# Mutating a minibinder against a GyrI-like protein

The target was a GyrI-like small molecule binding domain-containing protein.

Target sequence: MDREKCCPRLDKGEWDKKEFVWEEKPFYRTKYRSAFYIPLNLGGVVKKAMDEISGRDLIPEQVMMLSKEESMFSSTLLVSIKEDAGADDLPREKLSGKYLAMLFEGSYKETGKWVKEIENYLEEKGKRADELLFWYVTCPKCIKRYGGAQTVIFAKTG

Starting binder: NSFPELFFMAMEEIKQELIEYMKEPEKNLEKLEDVAESAEVLLKEAIPEYLDLFDTEEELKKLEEKKKEVEKEYNKAVEILEKLKQ

All structures and binding effects described here came from prediction rather than measurement.

## A to W at position 10

Predicted binding fell sharply after the mutation of A to W at position 10. In the starting design, this alanine on the binder's first helix lay against A35 and I38 in a target loop. With tryptophan, the binder could not be placed reliably. A methyl group suits a close approach between backbones, and there was probably no room for an indole.

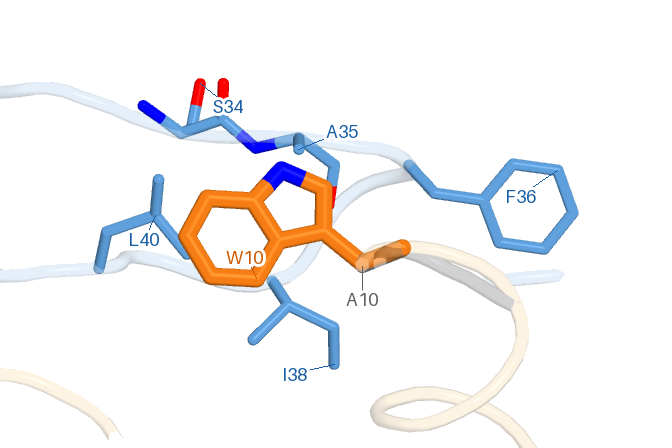
A to W at position 10, overlaid on the earlier pose near target A35, F36 and I38, with the old side chain gray, the new one orange and target residues blue. Throughout, dashed lines are the polar contacts of just the one model drawn; some don't hold up in repeat predictions, and the text doesn't count them.

## F to E at position 54

The variant with F to E at position 54 showed much poorer predicted binding. F54, in a binder loop, had only grazed target K144, yet its replacement left the binding mode uncertain. So faint a contact does not explain the loss. The ring may have supported the binder's own packing, a job that a charged glutamate does badly.

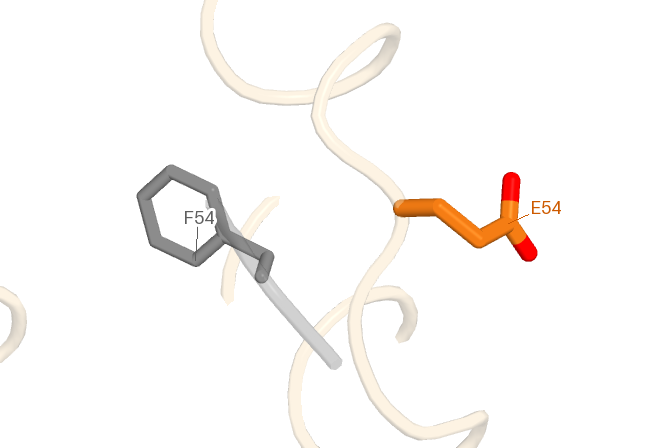
F to E at position 54, overlaid on the earlier pose, with no target residue near enough to draw.

## D to P at position 34

D to P at position 34 was predicted to be a major setback. On the binder's second helix, D34 had formed a salt bridge and a backbone hydrogen bond with R33, on a target strand. The variant had no dependable pose. Proline removes the negative charge and also tends to distort a helix, and either could have been responsible.

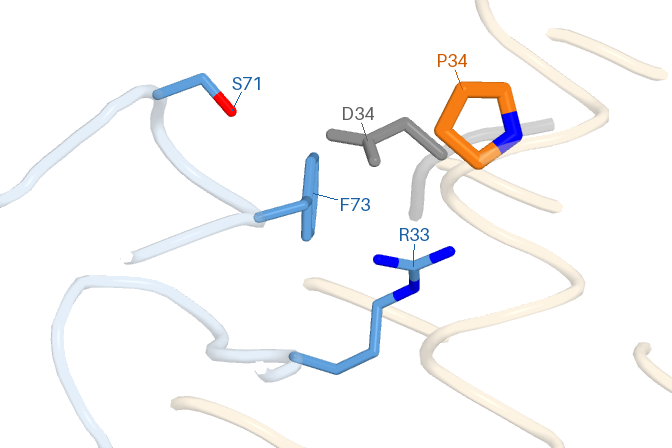
D to P at position 34, with target R33, S71 and F73.

## A to R at position 10

The binder bearing A to R at position 10 fell far short of the starting design in predicted binding. The alanine's fit against target A35 and I38 again gave way to an uncertain complex. Arginine is flexible and charged where tryptophan is rigid and aromatic, so their shared bulk was the simplest explanation for both results.

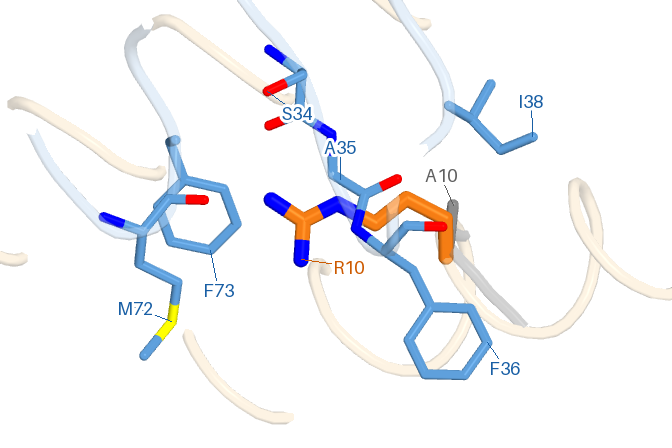
A to R at position 10, overlaid on the earlier pose near target A35, F36, I38 and F73.

## Y to Q at position 50

Swapping Y to Q at position 50 left a much weaker predicted binder. Y50, on the second helix, had done two jobs, hydrogen bonding to the backbone of target P39 and resting against target P140. No convincing arrangement emerged with glutamine, which can form hydrogen bonds but is shorter and offers proline no aromatic face.

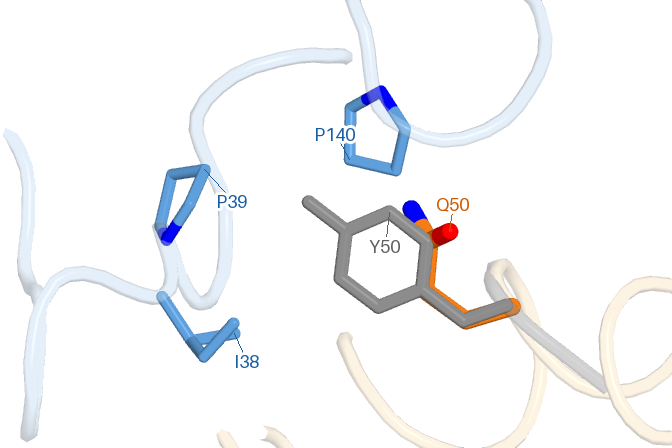
Y to Q at position 50, overlaid on the earlier pose beside target I38, P39 and P140.

## D to H at position 55

Modelled binding was reduced after D to H at position 55. The aspartate, in a binder loop, had formed a salt bridge with K144 on a target helix, and without it the binder's placement became doubtful. Histidine is mostly neutral at physiological pH, so the loss of charge pairing was a plausible cause.

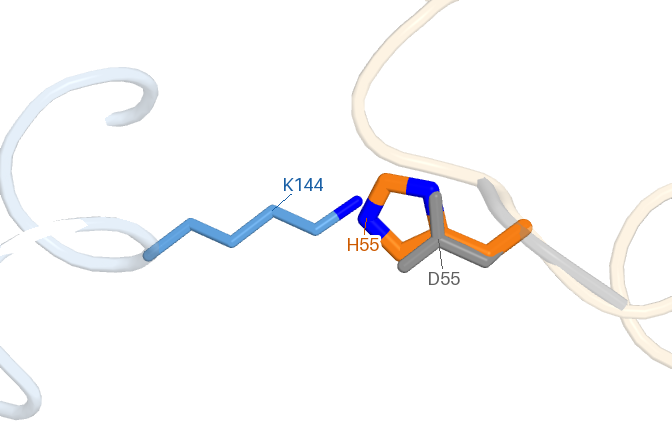
D to H at position 55, overlaid on the earlier pose next to target K144.

## Y to H at position 50

The variant with Y to H at position 50 showed far poorer computed binding. Like glutamine, histidine gave no trustworthy complex, so retaining an aromatic ring was not enough. Both replacements are shorter than tyrosine, which suggested that the site needed its full reach to bond to the target's P39 backbone while covering P140.

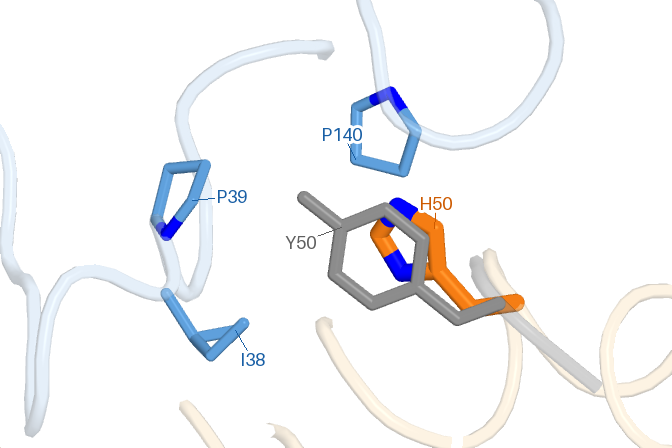
Y to H at position 50, overlaid on the earlier pose beside target I38, P39 and P140.

## F to Y at position 3

F to Y at position 3 looked like a step backward for predicted binding. Near the start of the binder's first helix, F3 had nestled against target I38 and P140. The mutation added only a hydroxyl, yet the pose became unreliable. Perhaps this nonpolar patch had neither space nor a hydrogen-bonding partner for it.

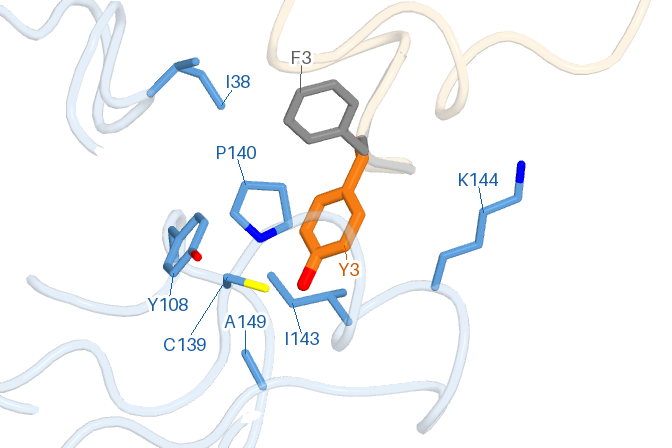
F to Y at position 3, overlaid on the earlier pose among target residues including I38, Y108, P140 and I143.

## A to L at position 46

The binder bearing A to L at position 46 greatly underperformed the starting design in the predictions. A46, on the second helix, had touched target L40 and shared a backbone-to-backbone hydrogen bond with it. The leucine variant could not be positioned with any certainty. Such a bond requires the chains to come very close, and the larger side chain probably held them apart.

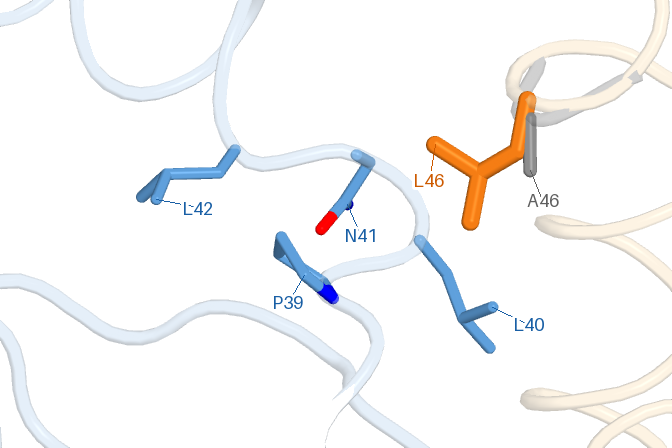
A to L at position 46, overlaid on the earlier pose near target P39, L40 and N41.

## E to F at position 13

Swapping E to F at position 13 produced a stronger predicted binder. The glutamate, on the first helix, had only brushed target F36 and M72, whereas phenylalanine packed against both and against F73. These hydrophobic loop residues offer little to a carboxylate, and covering them with a ring likely accounted for the gain. This variant became the best design so far.

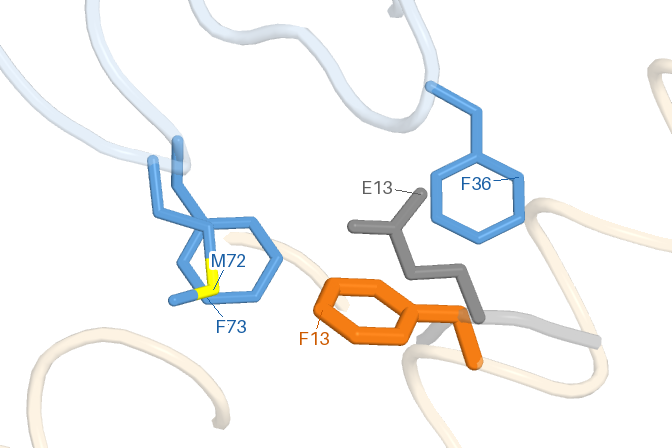
E to F at position 13, with target F36, M72 and F73.

## I to V at position 14

Predicted binding was essentially unchanged after I to V at position 14, made on the design carrying F13. Isoleucine on the first helix had packed against target A35, while the shorter valine only skimmed A35 and F73. Elsewhere, binder E17 and D34 gained contact with target F73, and binder L42 with target L40, which may have compensated. The mutation was not kept.

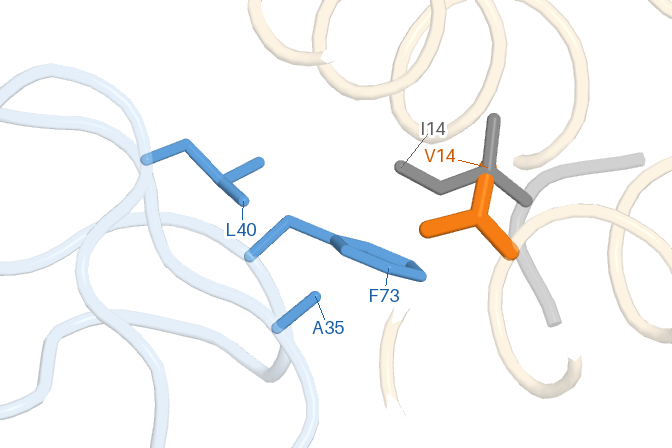
I to V at position 14, with target A35, L40 and F73.

## F to L at position 3

The variant with F to L at position 3 showed poorer predicted binding than the best design so far. Leucine held no consistent contact with the target, where phenylalanine had reached I38 and P140. Binder L53 also lost its packing against target K144, although binder D34 picked up target F73. Taken with the tyrosine result, this suggested a site that needed both phenylalanine's reach and its nonpolar tip.

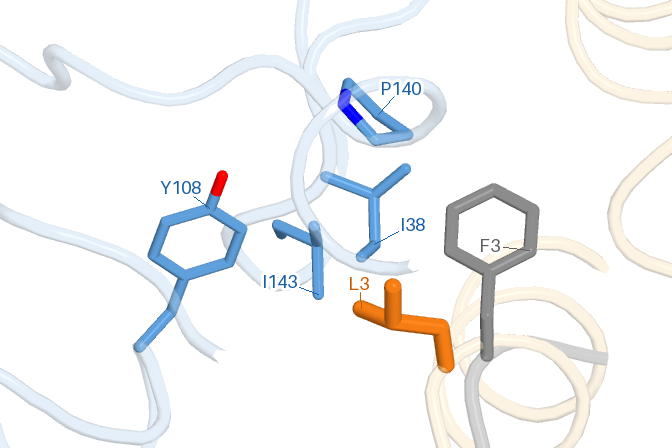
F to L at position 3, with target I38, Y108, P140 and I143.

## S to A at position 38

S to A at position 38 was a predicted improvement. The binder's serine, on the second helix, had hydrogen bonded to target R33 and touched target F73, and alanine kept only the F73 contact. Binder D34 also lost its backbone hydrogen bond with R33. In exchange, binder I14 and E17 settled against F73, and E17 against target M72 as well.

Alanine favors a helix and is easier to bury beside an aromatic ring, which may have outweighed two lost hydrogen bonds. The best design so far now carried F13 and A38.

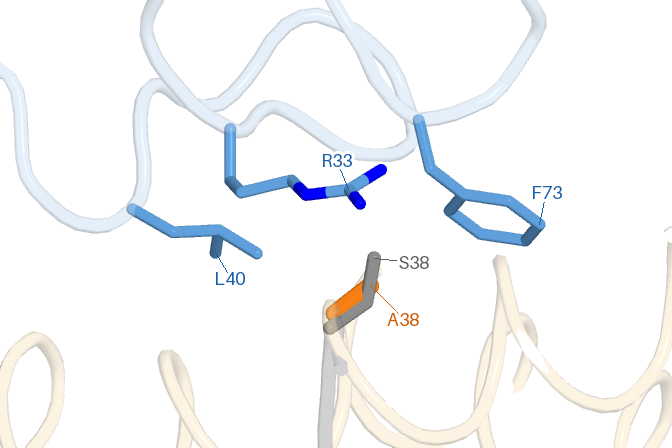
S to A at position 38, with target R33, L40 and F73.

## E to M at position 49

The binder bearing E to M at position 49 trailed the best design so far in modelled binding. The glutamate, on the second helix, had lightly touched target G43 and K141. Methionine added target P39 and L40, but all its contacts stayed marginal, and binder L53 lost a backbone hydrogen bond with target K144. Giving up a negative charge near K141 may have cost more than this loose packing returned.

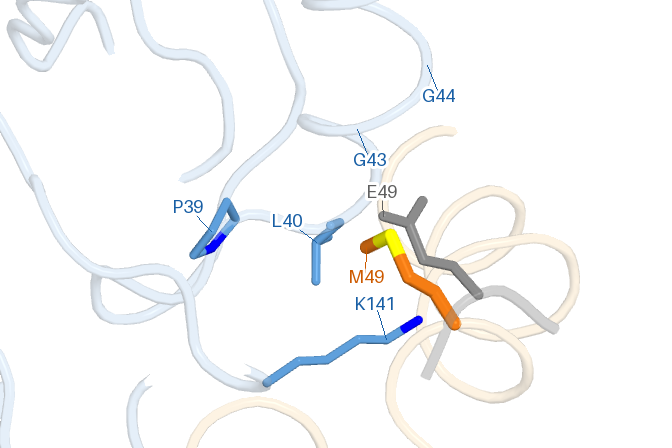
E to M at position 49, with target P39, L40, G43 and K141.

## V to T at position 41

Swapping V to T at position 41 left a binder predicted to be about as good as the best design so far. On the second helix, threonine lay against target R33, L40 and N41 just as valine had. The two side chains have nearly the same shape, and this partly polar surface apparently accepted a hydroxyl without rewarding it. Valine stayed.

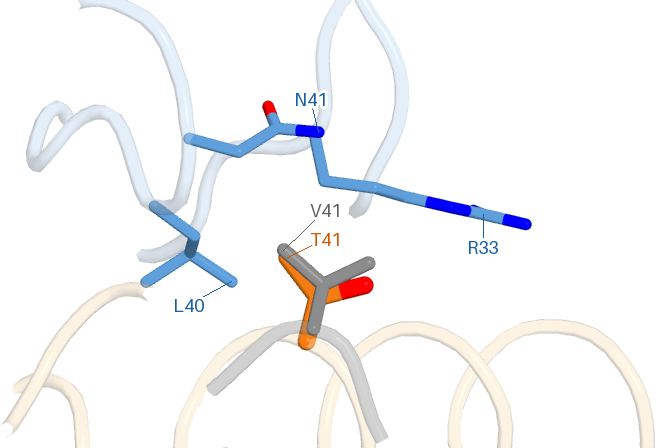
V to T at position 41, with target R33, L40 and N41.

## S to E at position 2

Computed binding improved after S to E at position 2. The serine, at the start of the first helix, had made no lasting contact with the target. Glutamate reached out to form a hydrogen bond with target S107 and a salt bridge with target K109. That new anchor seemed to outweigh two losses, binder E17's packing against target M72 and binder L53's backbone hydrogen bond with target K144. The mutation was kept.

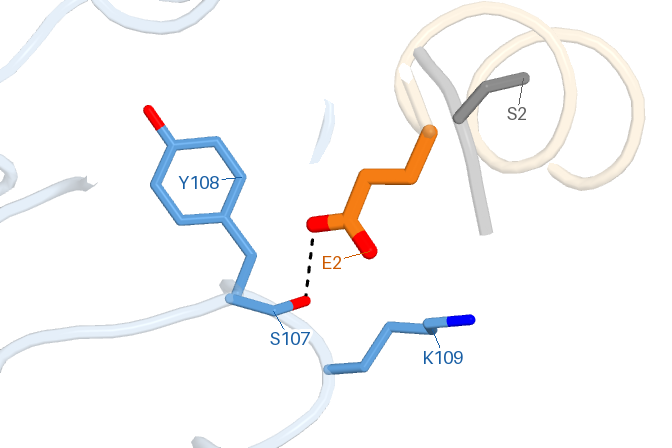
S to E at position 2, with target S107, Y108 and K109.

## The resulting design

The best design overall combined E to F at position 13, S to A at position 38 and S to E at position 2. It was predicted to bind far better than the starting design, and its interface was modelled with confidence.

Final sequence: NEFPELFFMAMEFIKQELIEYMKEPEKNLEKLEDVAEAAEVLLKEAIPEYLDLFDTEEELKKLEEKKKEVEKEYNKAVEILEKLKQ

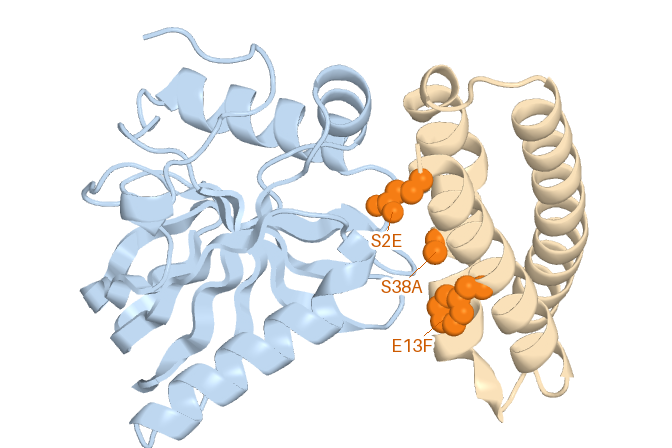
The final complex, with the target pale blue, the binder pale orange and the mutated side chains as orange spheres.

## What this target wants from a binder

The predictions favored two helices covering the target's hydrophobic loops, with side chains sized to the available space. Binder position 10, against target A35 and I38, and position 46, against target L40, did best as alanine. Binder F13 and A38 gave a nonpolar surface to target F73, with F13 also covering M72. Beside target P140, the preferred binder residues were F3 and Y50, the latter also bonding to the target's P39 backbone.

Around this core, the models favored acidic binder residues facing basic target residues: E2 with K109, D34 and E37 with R33, and D55 with K144. Binder position 14 tolerated valine and position 41 threonine, though neither brought a predicted gain.

The predictions argued against bulk at binder positions 10 and 46, proline at 34, shorter side chains at 50, and even conservative substitutions at 3. They also favored leaving binder E49 and F54 in place, so a faint contact with the target was no guarantee that a residue could be changed freely.